Designing an antibody Fv against a palmitoyl-protein hydrolase

This site on a palmitoyl-protein hydrolase posed a problem of mixed chemistry. Its loops and strands exposed greasy methionines and leucines alongside charged side chains and backbone groups, so a binder had to cover nonpolar surface without leaving polar atoms unpartnered. All structures and binding effects described here were computed, and none was tested experimentally.

The target sequence: MLPVVIFLHGLGDTGHSWADALSSIRLPYVKYICPHAPRIPVTLNMKMVMPSWFDLMGLSPDAPEDENGIKKAAENIKAVIDHEVKNGIPANRIILAGFSQGGALSLYTALTCSHQLAGIVALSCWLPLHRTFPQAASNGVNKDIAILQCHGEMDPMIPVRFGALTAEKLKGVVNPSRIQFRTYPRMMHNSCPQEMMAVKDFIEKVLPRI

The starting Fv, numbered sequentially along each chain: VH: QVQLQQSGAELVRPGTSVKISCKASGYPFAFHIMGWVKQRPGHGLEWIGDILPYNGVANYNEKFKGKATLTADTSSSTAYMQLSSLTSEDSAVYFCATGYGSNRYWGQGTTLTVSS VL: DIQMTQSSSSFSVSLGDRTTITCKASEDIGDHIAWFQQKPGNAPRLLISGASTLKTGVPSRFSGSGSGKDYTLSITSLQTEDVATYYCQQLSGPTKTFGGGTKLEIK

Computed backbone of the complex, before any changes:
């Protein structure tokens, strides 16, 4: 009965890309699940059909958001969590993690689901539908959940101040003492060895071997 | 404001390789798909492939798999297409193109001539 | 790969006439199609996206229609500057294939 990390990839990526990256920090007692996003039209790219969890109209805090798409994607990820719980994995032995768009979906899903999860890993991302919080989380069960946020200070796509705004918003949604927000001075919209070690350490702390 | 500036014309021998560049400015390069198009007289426009620069994920027309390799360098806002094992069939004008806002923006084209 | 077929490689047309250019996809592309105009020596110019959305600055005599597999570009009251080759491109699949092109010529 292994604990589980579910990792959600970014726009235009696949589950295979992050399965390889996670293998470099793999814990032998942890099961890693990297789902594939569906192919949908993406407004940011002239509605070209590509792998994406939900539609993107822009990346600024003021950009319109695909509210229905975000909610539908969250329900699909809740179904992945439900499947693991049904197969005997306690919900509090599951981390929900993601990068960029996948990190955004991880935050939204964990804060609105009915399962008490072990933790959230949010890489280079934002809180989607941020104006609906804390109310969107009012029926949630993850108000004491551990959160690791990581962000590159040189990220040209999701500026680090958007990560900082997310961290501040999360202090009104979950116990602030459970939030870590880490930045990496030379990291862009990608990863670095120091970030991956922080992720590994967080997984070990939140999913201890038993 | 959006500009795609391609590298200059190439005259090369069969069996060699060439790398064509496309330098972008005036828009957020990393999140917009950069496409590559071949045009020969009598064949019209052929889509070669495209790349999403931030993660390097590319999609290729089956006809061009093994022929074309697409890369991007987000720090220089430059996309690249390498064509390998060149033959006379590869002689064409090659365009880069991207979508931004409600429009499609094109490079000026790069003429490749493969001659013995 | 999705195949895009334009039914004619060329038309001879008179000034002021209405002209239609058709494009057929090998599978349903859900209106994810664009139309381009290209004149000799130039890069293509976007006219229409999303099957029917006219790009700002394109004359209103151009229009697009269709659904599923079958799409049409229409030009009413043809002008001399409309003499060009026209292409459709599908944006539905991972491969973004073009139609073969249709050249408009003056009678």
């Amino acid at each position: 009965m292994l604990p589980v990390v579910i990792f959600l990839h970014g726009l235009g990526d696949t589950g295979h890309s992050w399965a390889d990256a996670l293998s470099s920090i793999r814990l032998p007692y942890v099961k890693y699940i990297c789902p594939h996003a569906p192919r949908i039209p993406v407004t940011l790219n002239m509605k070209m059909v590509m792998p994406s969890w939900f539609d993107l109209m822009g990346l600024s805090p003021d950009a319109p958001e695909d509210e229905n798409g975000i909610k539908k994607a969250a329900e699909n990820i809740k179904a992945v969590i439900d499947h693991e719980v049904k197969n005997g994995i306690p919900a509090n032995r599951i981390i929900l993690a993601g990068f960029s768009q996948g990190g955004a979906l991880s935050l939204y899903t964990a804060l609105t689901c009915s399962h008490q999860l072990a933790g959230i890993v949010a890489l280079s991302c934002w809180l989607p539908l941020h104006r609906t919080f804390p109310q969107a989380a009012s029926n949630g069960v993850n108000k004491d959940i551990a959160i690791l946020q990581c962000h590159g200070e040189m990220d040209p796509m999701i500026p680090v101040r958007f990560g900082a705004l997310t961290a501040e918003k999360l202090k009104g949604v979950v116990n602030p003492s459970r939030i870590q927000f880490r930045t990496y001075p030379r990291m862009m919209h990608n990863s670095c060895p120091q970030e991956m070690m922080a992720v590994k350490d967080f997984i070990e702390k939140v999913l201890p071997r038993i | 404001q959006v500009q795609l500036q391609q590298s200059g014309a190439e005259l090369v021998r069969p069996g060699t390789s060439v790398k064509i560049s496309c330098k972008a400015s005036g828009y957020p390069f990393a999140f917009h798909i950069m496409g590559w198009v071949k045009q020969r007289p009598g064949h019209g426009l052929e889509w070669i492939g495209d790349i999403l620069p931030y993660n390097g994920v590319a999609n290729y027309n089956e006809k061009f798999k093994g022929k074309a390799t697409l890369t991007a360098d987000t720090s220089s806002s430059t996309a690249y297409m390498q064509l390998s094992s060149l033959t006379s069939e590869d002689s064409a004008v090659y365009f880069c193109a991207t979508g931004y806002g409600s429009n499609r923006y094109w490079g000026q084209g790069t003429t490749l001539t493969v001659s013995s | 790969d999705i195949q895009m077929t334009q039914s004619s490689s060329s038309f001879s047309v008179s000034l002021g006439d209405r002209t239609t250019i058709t494009c057929k996809a090998s599978e349903d592309i859900g209106d994810h199609i664009a139309w381009f105009q290209q004149k000799p020596g130039n890069a293509p110019r976007l006219l229409i996206s999303g099957a029917s959305t006219l790009k700002t600055g394109v004359p209103s005599r151009f229009s697009g229609s269709g659904s599923g597999k079958d799409y049409t570009l229409s030009i009413t009251s043809l002008q001399t500057e409309d003499v060009a080759t026209y292409y459709c491109q599908q944006l539905s699949g991972p491969t973004k294939t073009f139609g073969g092109g249709t050249k408009l010529e003056i009678k």

Initially, heavy-chain residues 31 to 33 hydrogen-bonded to target Leu44 and Asn45, while heavy-chain Tyr54 lay against target Leu11, Phe99, Met157 and His189. The light chain met the target around Met48 and Val49. Each trial altered the best design so far, called the reference.

In trial 1, following light-chain Ser92→Gly, the Fv was predicted to bind far less tightly. The serine, in CDR-L3, had only grazed target Arg39 and Val49, yet with glycine no reliable bound arrangement emerged. Glycine may have loosened the loop, since the faint original contacts hardly explained the loss.

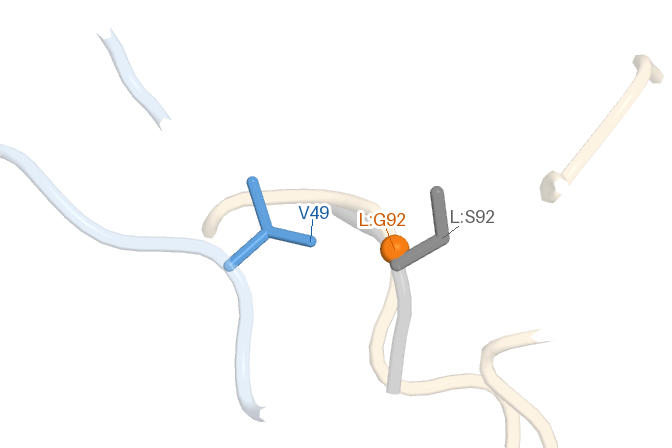
Light-chain Ser92→Gly near target Val49, with the old side chain gray, the new one orange and target residues blue. The close-ups each come from a single predicted structure, whose polar contacts are dashed; only those that persist from model to model count as bonds in the text.

In trial 2, light-chain Ser92→Lys was strongly detrimental to predicted binding. Again the Fv could not be placed with confidence. A positive charge near target Arg39 was a plausible cause, though there were no new contacts to examine.

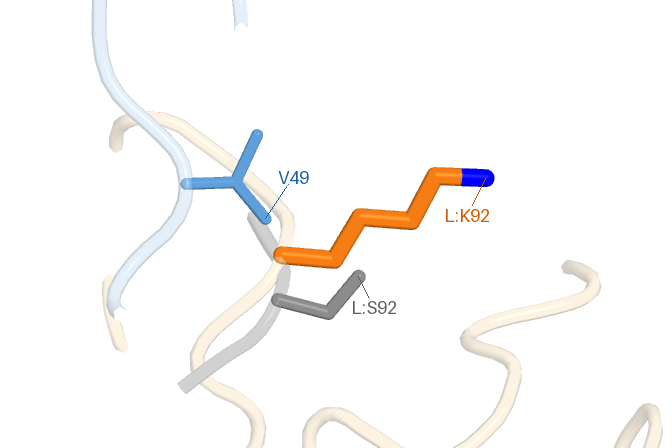
Light-chain Ser92→Lys near target Val49.

Trial 3 set heavy-chain Asn55→Arg and Val57→Ile against the reference, and predicted binding was stronger. Both CDR-H2 positions had merely skimmed the target loop around Asp13. Now the arginine formed a salt bridge with that aspartate and the isoleucine rested against it. Longer side chains apparently closed a gap, but their contributions could not be separated. Both were carried forward.

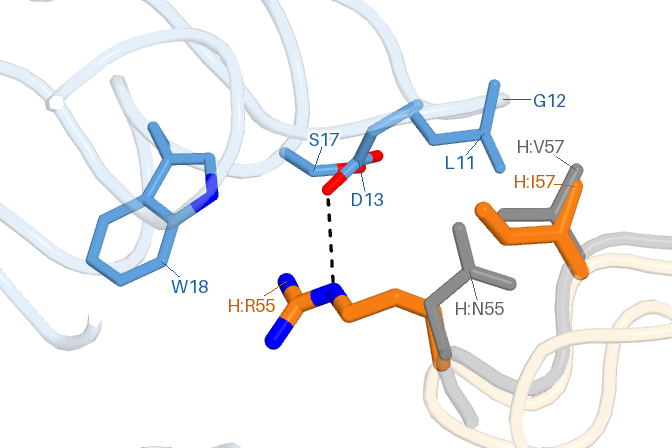
Heavy-chain Asn55→Arg and Val57→Ile with target Leu11, Gly12, Asp13, Ser17 and Trp18.

In trial 4, the predicted affinity of the light-chain Ser92→Tyr variant came out ahead. Tyrosine preserved the backbone hydrogen bond to target Arg39 that serine made in this reference, and added contact with Val49. Light-chain Lys96 gained a hydrogen bond to that valine's backbone, although it also sat near the like-charged Arg39. The uncharged ring may have helped seat the loop, and it was kept.

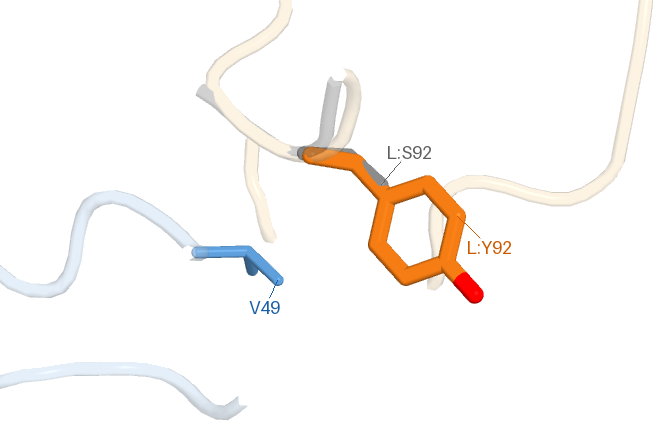
Light-chain Ser92→Tyr beside target Val49.

Trial 5, heavy-chain Ala30→Gly, brought a gain in predicted affinity. This CDR-H1 position gave up most of its contact with target Met157, but neighboring heavy-chain Phe31 reached target Leu11 and Ile158. Removing a methyl group perhaps let the larger side chain settle better. The glycine joined the reference.

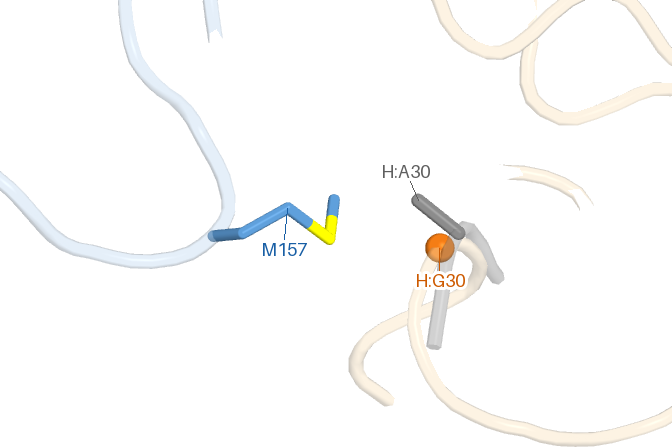
Heavy-chain Ala30→Gly beside target Met157.

Once heavy-chain Ile33→Val and Ile57→Leu were made in trial 6, the modeled grip was about as tight as before. Valine lost side-chain contact with target Asn45 but retained the backbone hydrogen bond to it and the contacts with Met48 and Met50. Leucine met target Asp13 as isoleucine had. These similar aliphatic shapes seemed tolerated, and the reference stood.

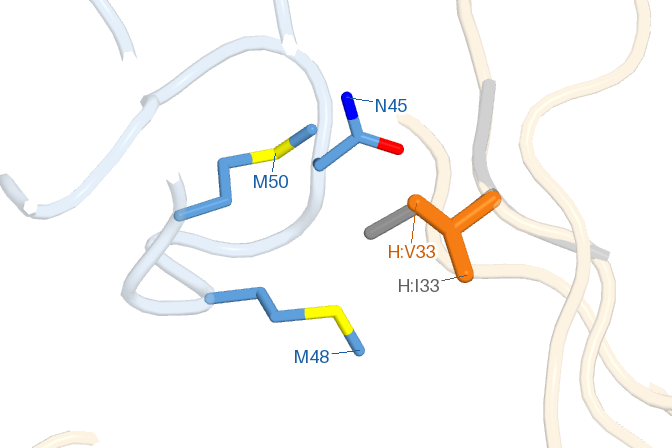
Heavy-chain Ile33→Val with target Asn45, Met48 and Met50.

Following heavy-chain His32→Phe in trial 7, the Fv was expected to bind much less tightly. Histidine had hydrogen-bonded to the backbone of target Leu44. Phenylalanine touched Leu44 and Asn45, but its ring had no nitrogen to make that bond, and heavy-chain Ile33 lost side-chain contact with Asn45. Stranding a polar backbone group probably outweighed the added nonpolar contact, so histidine stayed.

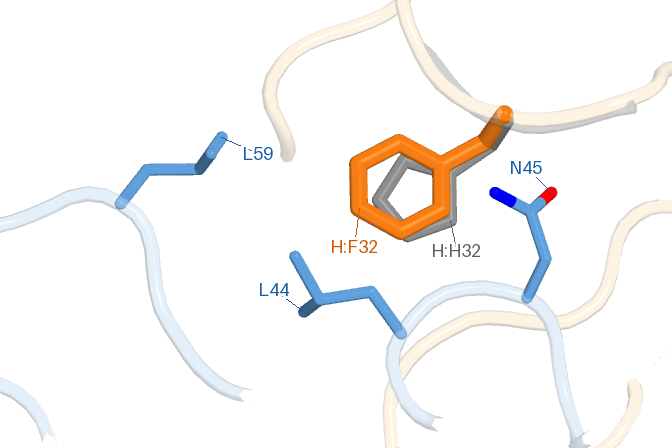
Heavy-chain His32→Phe with target Leu44, Asn45 and Leu59.

In trial 8, light-chain Gly93→Trp was detrimental to computed binding and was dropped. Glycine had brushed target Arg39 and Val49, and the bulky indole only brushed Arg39. Light-chain Lys96 lost its hydrogen bond to target Val49, and light-chain Leu46 left target Met46. The ring apparently shifted the light chain without finding useful surface itself.

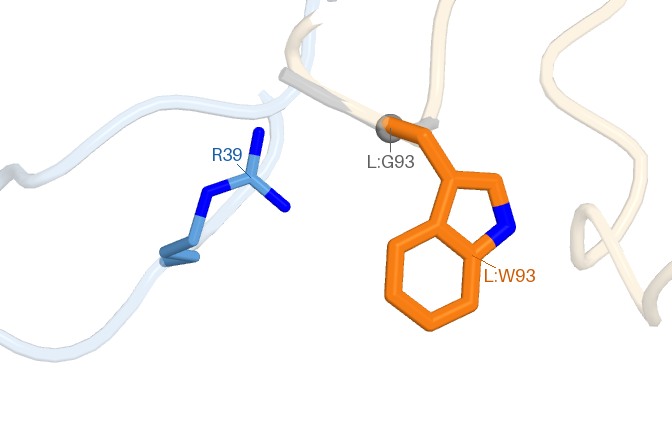
Light-chain Gly93→Trp near target Arg39.

Trial 9 compared light-chain Tyr92→Arg with the reference, and predicted binding was weaker. Arginine still touched target Val49 but lost the backbone hydrogen bond to Arg39. The bond from light-chain Lys96 to Val49 also disappeared, along with contacts to target Met46. As with lysine here, repulsion from Arg39 was a reasonable inference. Tyrosine remained.

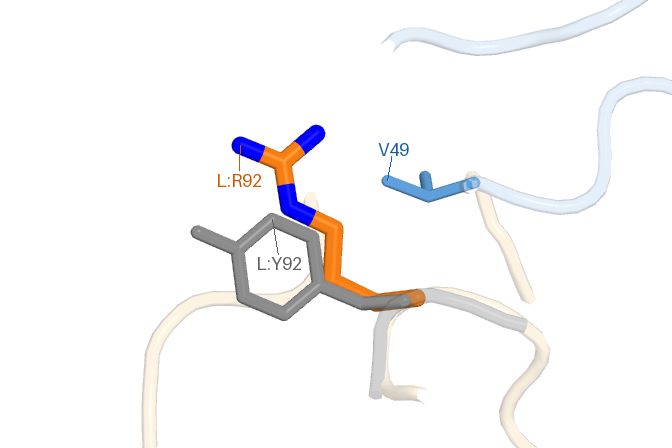
Light-chain Tyr92→Arg beside target Val49.

In trial 10, the predicted affinity of the variant with heavy-chain Ala58→Thr and Gly99→Pro came out ahead. Position 58 made no lasting target contact with either residue. In CDR-H3, proline nestled against target Asn45, Met46 and Met48, where glycine had only skirted the loop, although other contacts to Met46 and Gly12 were lost. Proline offered nonpolar surface and a stiffer backbone, but it was not tried alone. Both replacements were kept.

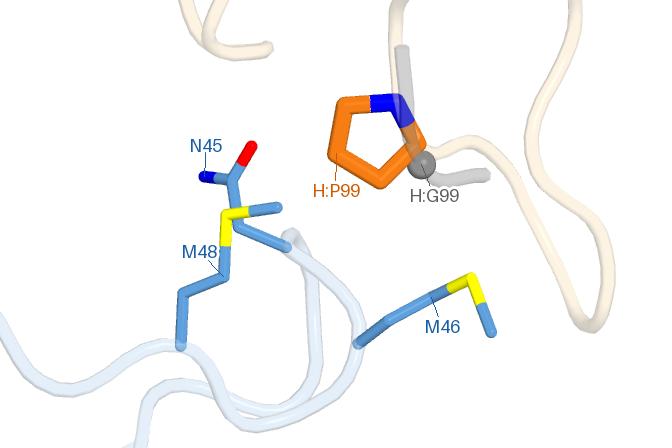
Heavy-chain Gly99→Pro with target Asn45, Met46 and Met48.

Trial 11, heavy-chain Leu52→Met with Tyr54→Ile, gave a loss in predicted affinity. Methionine held target Leu11 but not Met50. Isoleucine shifted toward target Pro156 and Met157, giving up tyrosine's contacts with Leu11 and Phe99 and its hydrogen bond to the Leu11 backbone. Heavy-chain Arg55 also lost its salt bridge. Either replacement could have unsettled CDR-H2, and neither was kept.

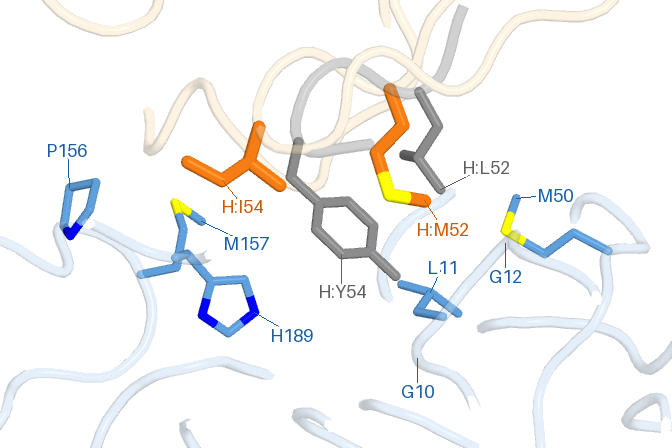
Heavy-chain Tyr54→Ile and Leu52→Met with target residues including Leu11, Met50, Pro156, Met157 and His189.

Once heavy-chain Phe31→Arg was made in trial 12, the modeled grip was looser. Arginine retained the backbone hydrogen bond to target Asn45 and contacts with Leu11, Leu59 and Met157, but lost Leu44 and His189. A charged group probably suited this greasy patch poorly, and phenylalanine stayed.

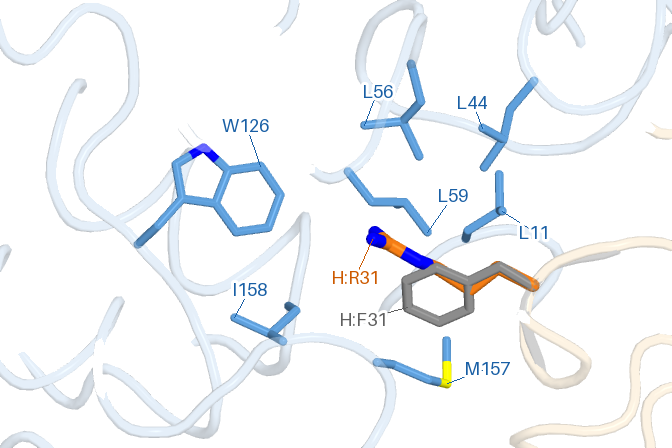
Heavy-chain Phe31→Arg with target residues including Leu11, Leu44, Leu59 and Met157.

Following heavy-chain Arg55→Gly and Asn103→Ile in trial 13, the Fv was predicted to bind about as tightly as the reference, which was retained. Glycine gave up the salt bridge to target Asp13 and the contact with Trp18, while position 103 still only grazed target Met46. The bridge therefore seemed dispensable, unless the isoleucine or a regained contact between light-chain Leu46 and Met46 compensated.

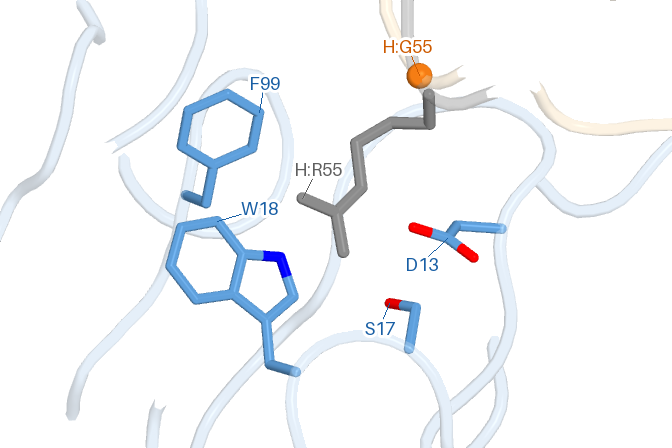
Heavy-chain Arg55→Gly with target Asp13, Ser17, Trp18 and Phe99.

In trial 14, heavy-chain Gly101→Asn was neutral for predicted binding and was not adopted. Glycine had scarcely reached target Met46, and asparagine found no stable partner. Light-chain Pro94 lost contact with target Arg39, at no apparent cost.

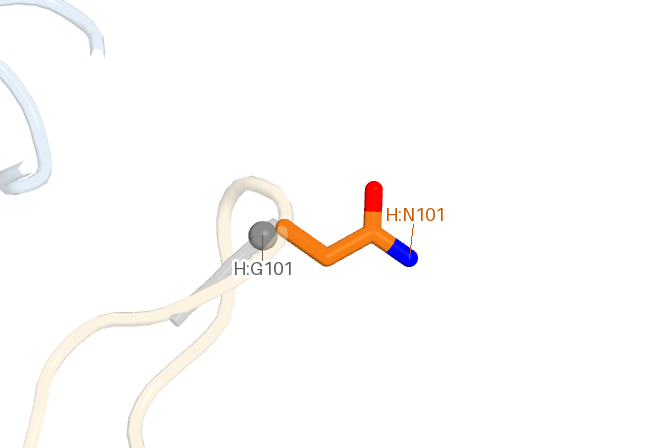
Heavy-chain Gly101→Asn, with no target residue close enough to draw.

Trial 15 set light-chain Tyr92→Ser against the reference, and predicted binding was equivalent. Serine lost the contact with target Val49 but kept the backbone hydrogen bond to Arg39. Tyrosine stayed, although its earlier advantage seemed to depend on the rest of the design, for reasons the contacts left unclear.

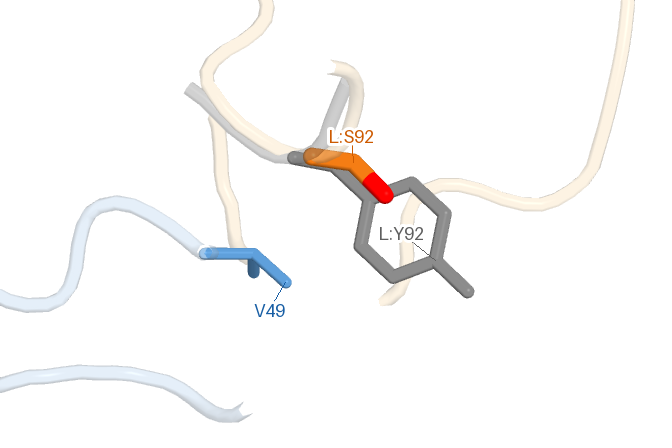
Light-chain Tyr92→Ser beside target Val49.

In trial 16, the predicted affinity of the heavy-chain Phe31→Ile variant came out even, leaving the reference unchanged. Isoleucine lost target His189 but preserved Leu11, Leu44, Leu59, Met157 and the backbone hydrogen bond to Asn45. Together with the arginine result, this suggested that nonpolar bulk mattered here more than aromaticity.

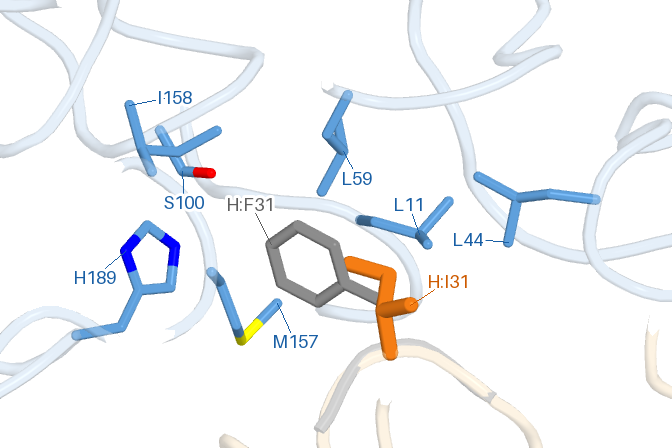
Heavy-chain Phe31→Ile with target residues including Leu11, Leu44, Leu59, Met157 and His189.

The best design was that of trial 10, predicted to bind far better than the starting Fv. It carried heavy-chain Gly30, Arg55, Ile57, Thr58 and Pro99, and light-chain Tyr92.

Its sequence: VH: QVQLQQSGAELVRPGTSVKISCKASGYPFGFHIMGWVKQRPGHGLEWIGDILPYRGITNYNEKFKGKATLTADTSSSTAYMQLSSLTSEDSAVYFCATPYGSNRYWGQGTTLTVSS VL: DIQMTQSSSSFSVSLGDRTTITCKASEDIGDHIAWFQQKPGNAPRLLISGASTLKTGVPSRFSGSGSGKDYTLSITSLQTEDVATYYCQQLYGPTKTFGGGTKLEIK

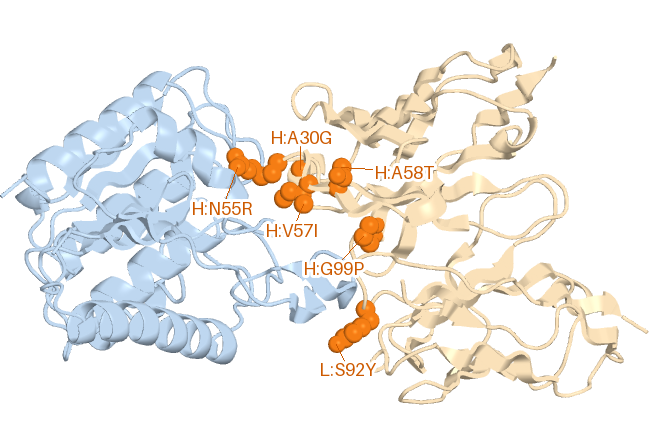
The final complex, with the target pale blue, the binder pale orange and side chains that differ from the start as orange spheres.

The predictions favored an interface built on nonpolar contact and hydrogen bonds involving backbone. In the heavy chain, they preferred glycine at 30, phenylalanine or isoleucine at 31 for the patch around target Leu44 and Leu59, and histidine at 32 to pair with the Leu44 backbone. Aliphatic residues suited heavy-chain 33 and 57. Heavy-chain Leu52 with Tyr54 was favored beside target Leu11, as was Pro99, introduced with Thr58, beside target Met46 and Met48. The salt bridge to target Asp13 appeared optional.

In the light chain, Leu91 held the target's Met48 and Val49 strand throughout the move from starting to final design, and the predictions favored tyrosine or serine at 92 with glycine at 93. They disfavored glycine or a positive charge at light-chain 92, tryptophan at light-chain 93, arginine at heavy-chain 31, and a ring unable to hydrogen-bond at heavy-chain 32.